# Designing a nanobody against ribosomal protein bS20

The target was small ribosomal subunit protein bS20 from Bacteria candidate phyla.

Target sequence (possibly one domain of the protein): MPIKDAGKKDVRQNERRQVRNLRKKRELHDLIQDFDNAIKDEKFAEAEQMLPTIQKKLDKASNSFLKRGRAQRKVSRLNKRLNTAKASA

Starting nanobody, numbered sequentially along the chain: QVQLVESGGGLVQAGGSLRLSCAASGSFFSEYDMGWYRQAPGKQRELVAAIDDEGKTNYADSVKGRFTLSRDNAKNTVYLQMNSLKPEDTAVYYCNVGDFIDYWGQGTQVTVSS

Computed backbone of the complex, before any changes:
């Protein structure tokens, strides 16, 4: 198979991966914003129920577009935000 | 929606200094990547300086030793101190803030005359 055909396939796969990653980035952004809004509204039970989903998506992102250390820090920081807010209520 | 307010651009003679400021609305900006990009006419936007969520800075080779990036987490503000300015530093400078979604300022013009 000519190298040119393999190169075209790689470019299209990269473009599709970038689109999927952007969608996942927006999803994570919106979920974390919803989490922070729930905390702001003192709906701590609702915020706490969101954490497993956010953590799962952050863990999955660490296999693709996010460094594992950054994903782990984000999870830790979100837990800390909730715990701090509950203690201050 | 995050809003960014840039200031500090202008016209300066070669060898002079400017300090750019970018204030961001919102919370937890110490956890974001923050920094400055620039775009000269006919060129692509390029990174100038950035600071990550651990406080680690990165500078373009062309500005190392002349520009200093700093962050004030209490004010949600990032600063770019630009010293020993050269005509090739002339560009529109854009503030960038982001975690998963990037936010961009409107840009501030820096013009360095000979």
């Amino acid at each position: 198979m000519p190298i040119k055909d393999a190169g075209k396939k790689d470019v299209r796969q990269n473009e599709r991966r970038q689109v999927r990653n952007l969608r996942k980035k927006r999803e994570l952004h919106d979920l974390i914003q919803d989490f922070d809004n729930a905390i702001k509204d003192e709906k701590f039970a609702e915020a706490e129920q969101m954490l497993p989903t956010i953590q799962k998506k952050l863990d999955k992102a660490s296999n693709s577009f996010l460094k594992r250390g950054r994903a782990q820090r984000k999870v830790s920081r979100l837990n800390k935000r909730l715990n701090t807010a509950k203690a201050s209520a | 929606q995050v809003q960014l307010v840039e200031s500090g651009g202008g016209l300066v003679q070669a060898g002079g200094s400017l300090r750019l400021s970018c204030a961001a609305s919102g919370s937890f900006f110490s956890e974001y990547d923050m920094g400055w990009y620039r775009q000269a006419p006919g060129k692509q936007r390029e990174l100038v300086a950035a600071i990550d969520d651990e406080g680690k800075t990165n500078y373009a080779d062309s500005v190392k030793g002349r520009f200093t990036l700093s962050r004030d987490n209490a004010k949600n503000t990032v600063y770019l101190q630009m010293n020993s300015l050269k005509p090739e530093d002339t560009a529109v400078y854009y503030c960038n803030v982001g975690d998963f979604i990037d936010y961009w300022g409107q840009g501030t013009q820096v013009t360095v005359s000979s």

All structures here were computer models, and their effects on binding were predicted rather than measured.

## Trial 1: E to Q at position 54

One would expect the variant with E to Q at position 54 to bind about as tightly as the starting design, which remained the template. In CDR2, E54 had packed against the target's R73 and formed a salt bridge with it. Glutamine, similar in size but neutral, kept the packing and lost the bridge. That suggested the charge at this position was dispensable.

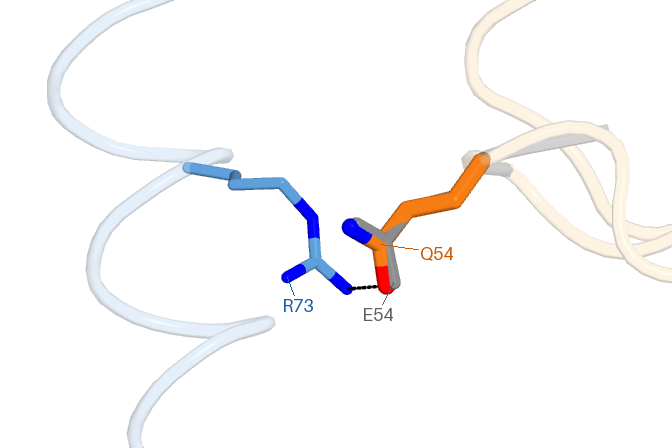
E to Q at position 54 beside the target's R73, with the old side chain gray, the new one orange and target residues blue. Here and below, any dashes link polar atoms that lie close in one sampled model; the text goes by what most predictions agree on, which may be fewer bonds.

## Trial 2: Y to K at position 32, E to Q at position 54

This trial combined Y to K at position 32 with E to Q at position 54. The predicted outcome was a gain of affinity, and the pair became the new template.

In CDR1, both Y32 and K32 only grazed the target's R70. Q54 again gave up the salt bridge to the target's R73, but this time hydrogen-bonded to it. Elsewhere, the binder's F100 picked up the target's F65, and its E31 lost a salt bridge to the target's K74. Since Q54 alone had been neutral, K32 probably mattered, by itself or in combination, although its own contacts did not explain how.

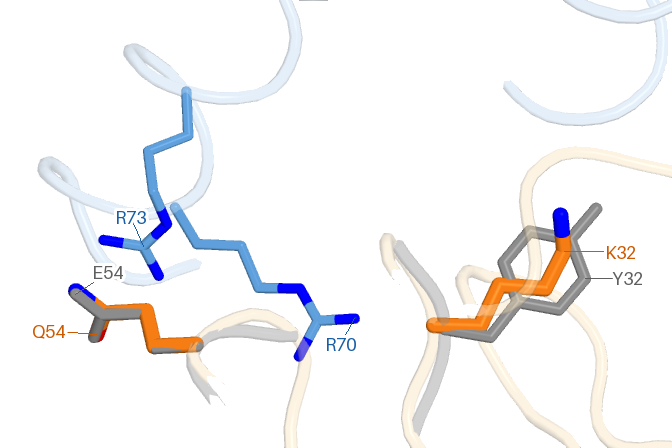
Y to K at position 32 and E to Q at position 54, with the target's R70 and R73.

## Trial 3: F to L at position 28, E to N at position 31

For F to L at position 28 with E to N at position 31, the computed verdict was a large loss, so the template stayed. These CDR1 residues had shared the target's R81: F28 packed against it, while E31 formed a salt bridge with it and also leaned on R77. The variant could not be placed reliably on the target. Removing an aromatic face and a negative charge around one arginine was plausibly costly, but the two effects could not be separated.

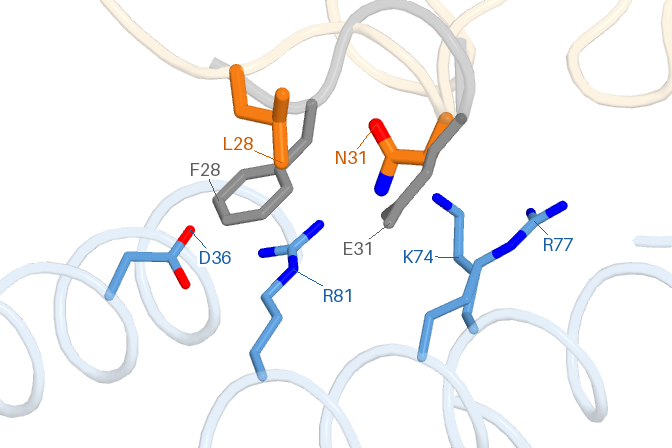
F to L at position 28 and E to N at position 31, laid onto the template's pose, with the target's D36, K74, R77 and R81.

## Trial 4: D to E at position 53

The variant with D to E at position 53 was predicted to bind worse and was dropped. D53, in CDR2, had formed salt bridges with three target arginines, R70, R73 and R77, packed on R70 and R77, and made a backbone hydrogen bond with R77. Glutamate kept the bridges to R73 and R77 and the packing on R70, but lost the rest. With the charge unchanged, the extra methylene seemed a poorer fit for this cluster.

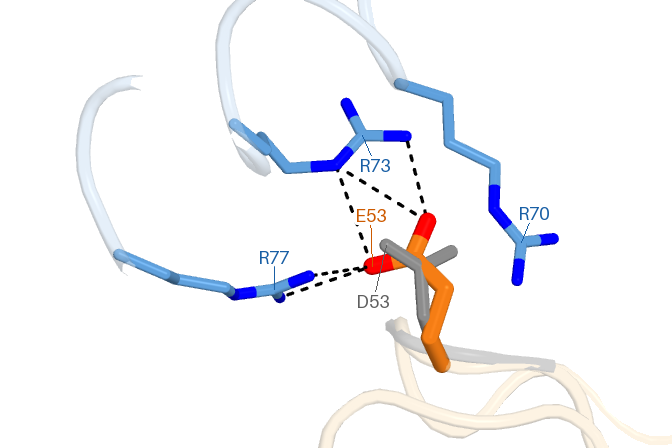
D to E at position 53 among the target's R70, R73 and R77.

## Trial 5: Q to W at position 54

With Q to W at position 54, modelled affinity fell relative to the template, which was retained. Tryptophan still packed on the target's R73 but lost glutamine's hydrogen bond, and the neighbouring D53 stopped packing on the target's R77. The missing bond was probably not the whole story, since Q54 had done without it in trial 1. The bulky ring may have disturbed a loop better suited to a slim polar residue.

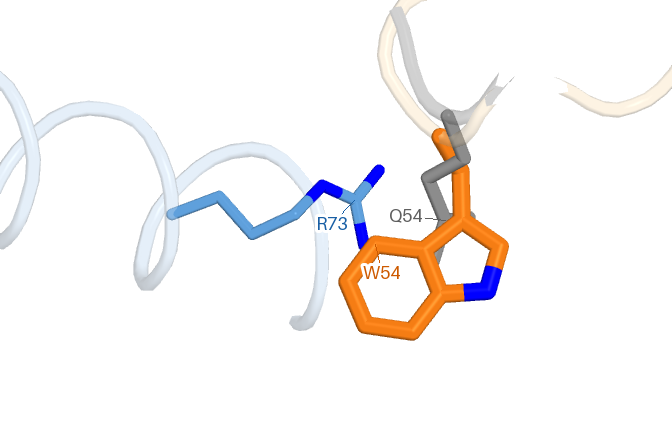
Q to W at position 54 next to the target's R73.

## Trial 6: F to R at position 28

One would expect F to R at position 28 to weaken binding greatly, and it was not kept. The new arginine still packed against the target's R81, but put two positive charges close together where a neutral ring had been. The binder's D53 also lost its packing on the target's R70. Charge repulsion was the likeliest explanation, perhaps compounded by losing the ring.

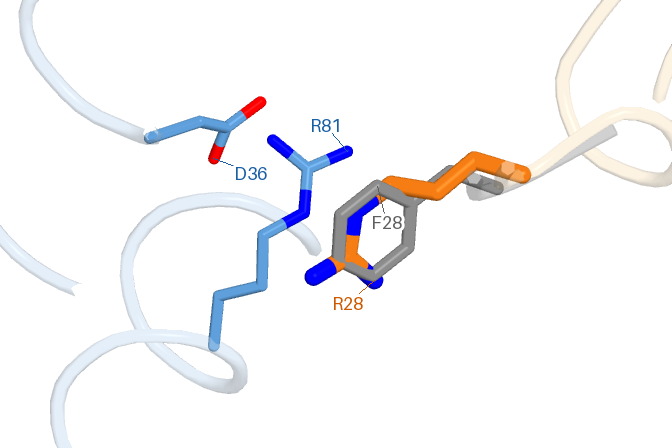
F to R at position 28, with the target's D36 and R81.

## Trial 7: I to M at position 101

For I to M at position 101, the prediction was a loss of affinity, leaving the template unchanged. Both side chains packed on the target's R26 and H29 from CDR3, so the contacts did not explain the drop. One possibility was that flexible methionine paid more to settle into place than the stiffer, branched isoleucine.

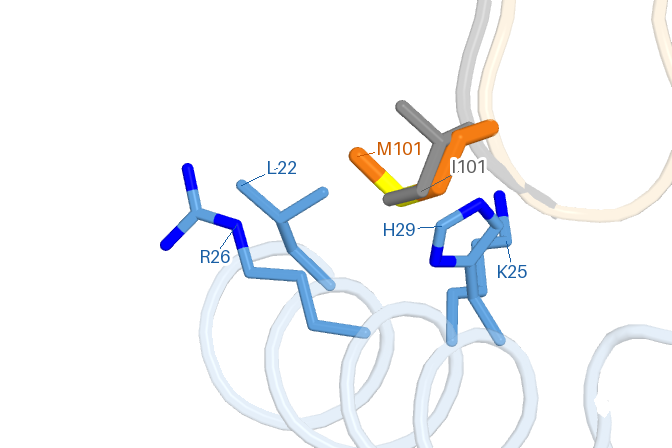
I to M at position 101, with the target's L22, K25, R26 and H29.

## Trial 8: D to Y at position 53, I to V at position 101

D to Y at position 53 together with I to V at position 101 came out as a large predicted loss and was discarded. No dependable binding pose emerged. Tyrosine removed the charge that had engaged the target's R70, R73 and R77, while valine shortened the side chain that had rested on its R26 and H29. The first change was chemically more drastic, but neither was tested alone.

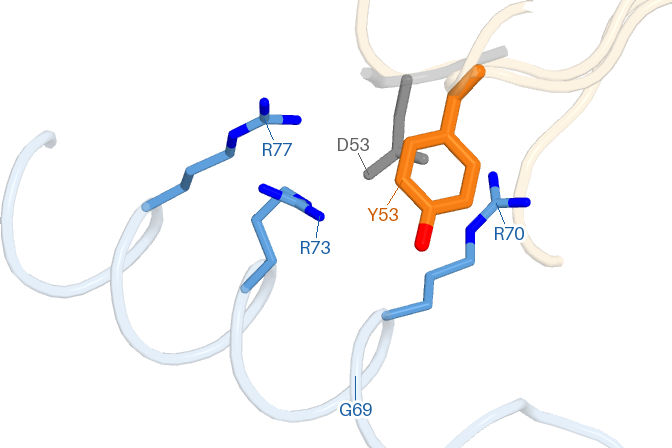
D to Y at position 53, with the target's G69, R70, R73 and R77.

## Trial 9: F to V at position 28, D to R at position 53

The variant with F to V at position 28 and D to R at position 53 was predicted to bind far worse, so the template stood. Its position on the target was again uncertain. Valine removed the ring that had lain against the target's R81, and arginine reversed the charge facing R70, R73 and R77. Either could have done the damage.

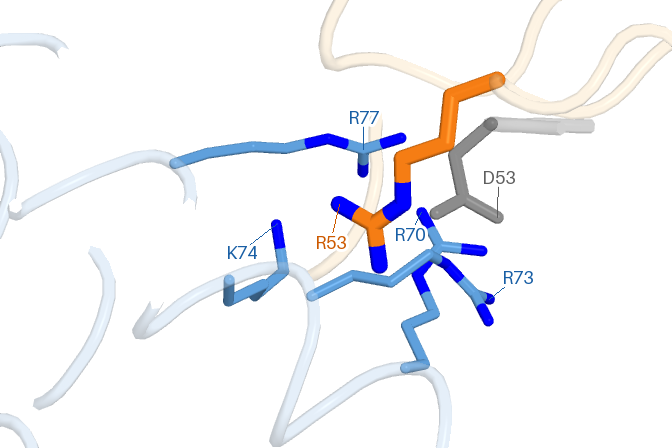
D to R at position 53, laid onto the template's pose, with the target's R70, R73, K74 and R77.

## Trial 10: M to A at position 34

With M to A at position 34, computed affinity rose, and this variant became the template. Neither side chain at this CDR1 position made lasting contact with the target. The binder's E31 gained a backbone hydrogen bond with the target's R70, while D53 lost its packing on R70 and R77 and its backbone hydrogen bond with R77.

Position 34 usually points into a nanobody's core, so shrinking it may have let the loops settle differently. The mixed contact changes did not clearly account for the gain.

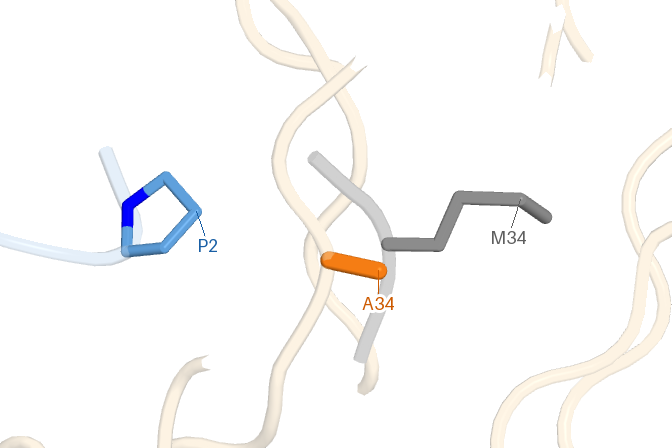
M to A at position 34, with the target's P2.

## Trial 11: F to W at position 28

One would expect the variant with F to W at position 28 to bind about as tightly as the template, which therefore kept F28. Tryptophan packed on the target's R81 just as phenylalanine had. Aromatic faces pair well with arginine's flat, charged end, and the larger ring system apparently added nothing.

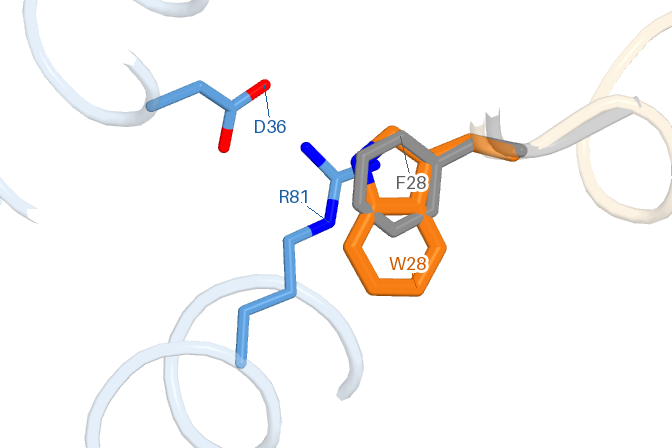
F to W at position 28, with the target's D36 and R81.

## Trial 12: F to W at position 28, D to K at position 33

Pairing F to W at position 28 with D to K at position 33 gave a predicted loss of affinity, and neither was adopted. W28 still packed on the target's R81, but K33 made no persistent contact where D33, in CDR1, had formed a salt bridge with the target's R70.

The binder's D99 gained a salt bridge and a backbone hydrogen bond with R70, and D53 recovered its backbone bond with R77. However, E31 lost its backbone bond with R70, and F100 lost the target's F65. Because W28 alone had been neutral, the charge reversal at position 33 was the probable cause.

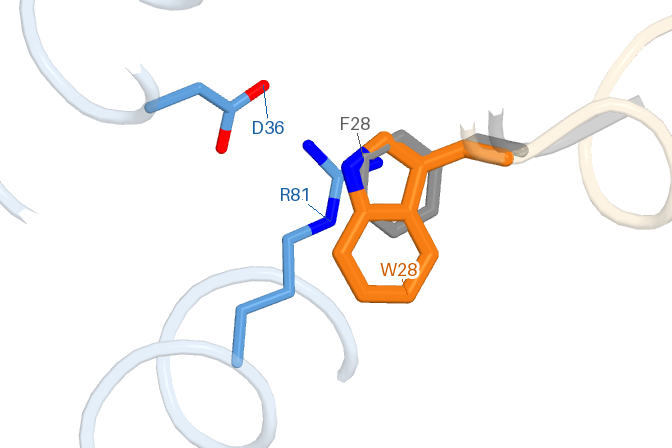
F to W at position 28, shown with the target's D36 and R81.

## Trial 13: N to F at position 96, F to Y at position 100

The computed verdict on N to F at position 96 with F to Y at position 100 was a loss, and the template was unchanged. Position 96, at the base of CDR3, had no consistent target contact with either residue. F100 had nestled among the target's L28, I32, L58, F65 and L66, along with K25 and K74. Tyrosine lost L58 and F65, hinting at a poorer fit, though this trial alone could not assign the blame.

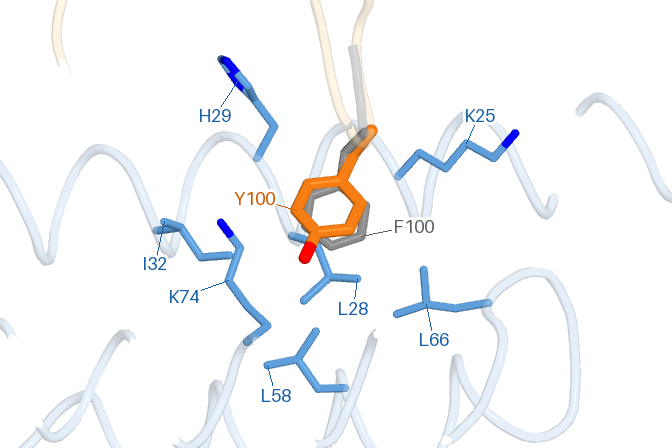
F to Y at position 100, with the target's K25, L28, H29, I32, L58, L66 and K74.

## Trial 14: F to Y at position 100

The variant with only F to Y at position 100 was predicted to bind worse and was set aside. Y100 kept every packing partner except the target's F65. This isolated the added hydroxyl as enough to cause a loss, most likely because a polar group is costly to bury in a largely hydrophobic pocket. N to F at position 96 was therefore not needed to explain a decline in trial 13.

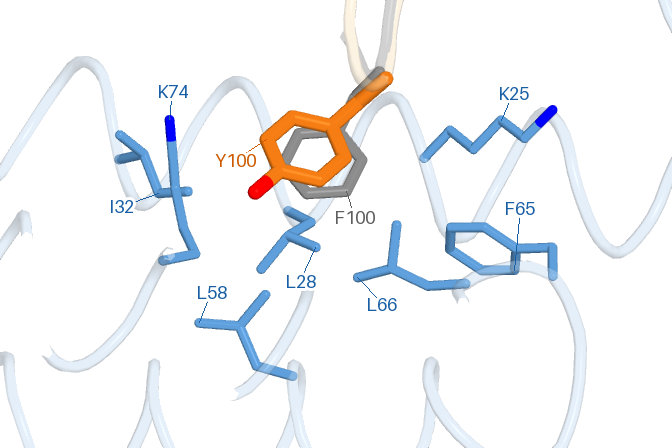
F to Y at position 100, with the target's K25, L28, I32, L58, F65, L66 and K74.

## Trial 15: D to E at position 99

With D to E at position 99, predicted affinity rose, making this the new template. D99, in CDR3, had formed a salt bridge with the target's K74. Glutamate kept the bridge and also packed against that lysine, so the extra reach appeared useful here, unlike at position 53. The binder's F100 lost the target's F65, which suggested that contact was not essential.

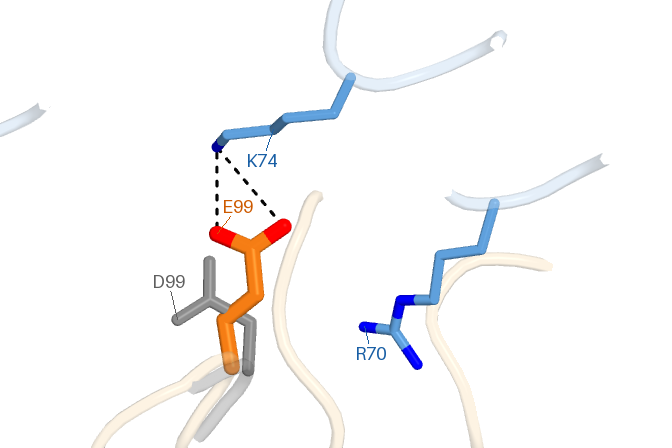
D to E at position 99, with the target's R70 and K74.

## Trial 16: F to H at position 28, E to D at position 99

One would expect F to H at position 28 combined with E to D at position 99 to bind more weakly, so the template was kept. H28 still packed on the target's R81, and D99 both packed on and formed a salt bridge with K74. The binder's F100 gained the target's F65 and K74, while E31 lost a salt bridge with K74.

Undoing the previous gain probably contributed, although aspartate matched glutamate's contacts this time, so packing alone could not explain the preference. Histidine's smaller, more polar ring was never tested separately.

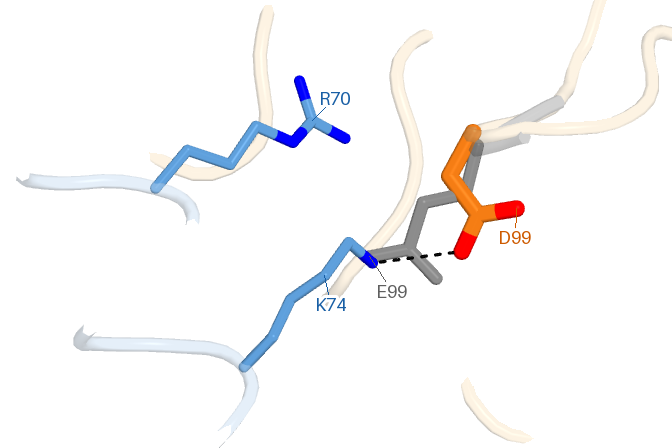
E to D at position 99, with the target's R70 and K74.

## The final design

The best design came from trial 15. It carried Y to K at position 32, M to A at position 34, E to Q at position 54 and D to E at position 99. It was predicted to bind far better than the starting nanobody, with a confidently modelled interface.

Final sequence: QVQLVESGGGLVQAGGSLRLSCAASGSFFSEKDAGWYRQAPGKQRELVAAIDDQGKTNYADSVKGRFTLSRDNAKNTVYLQMNSLKPEDTAVYYCNVGEFIDYWGQGTQVTVSS

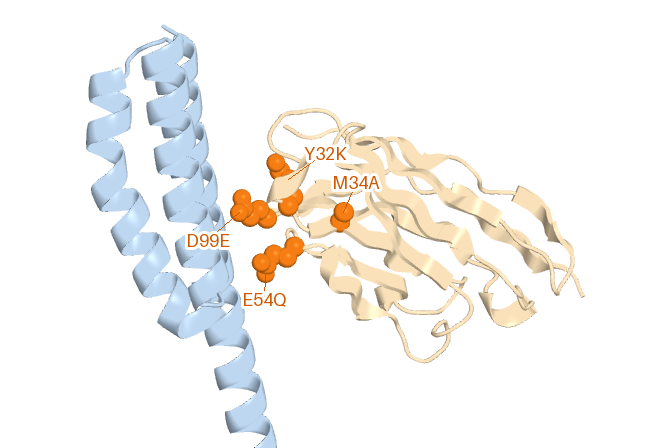
The final complex, with the target pale blue, the binder pale orange and side chains that differ from the start as orange spheres.

## What this target wants from a binder

The predictions favored acidic side chains along the target's basic helical face. In the final model, the binder's E31 paired with K74 and R81, D33 with R70, D53 with R73 and R77, and E99 with K74. Length mattered, with aspartate preferred at 53 and glutamate at 99. Position 54 accepted glutamate or glutamine against R73.

They also favored phenylalanine at binder position 100, in the pocket formed by the target's K25, L28, I32, L58 and L66, and isoleucine at 101 against R26 and H29. Binder position 28 suited phenylalanine or tryptophan against R81. K32 and A34 were worth keeping, though any benefit seemed indirect.

The changes to avoid, by these predictions, were positive charge at 28 and probably at 33 and 53, a bulky ring at 54, a hydroxyl on the ring at 100, and methionine at 101.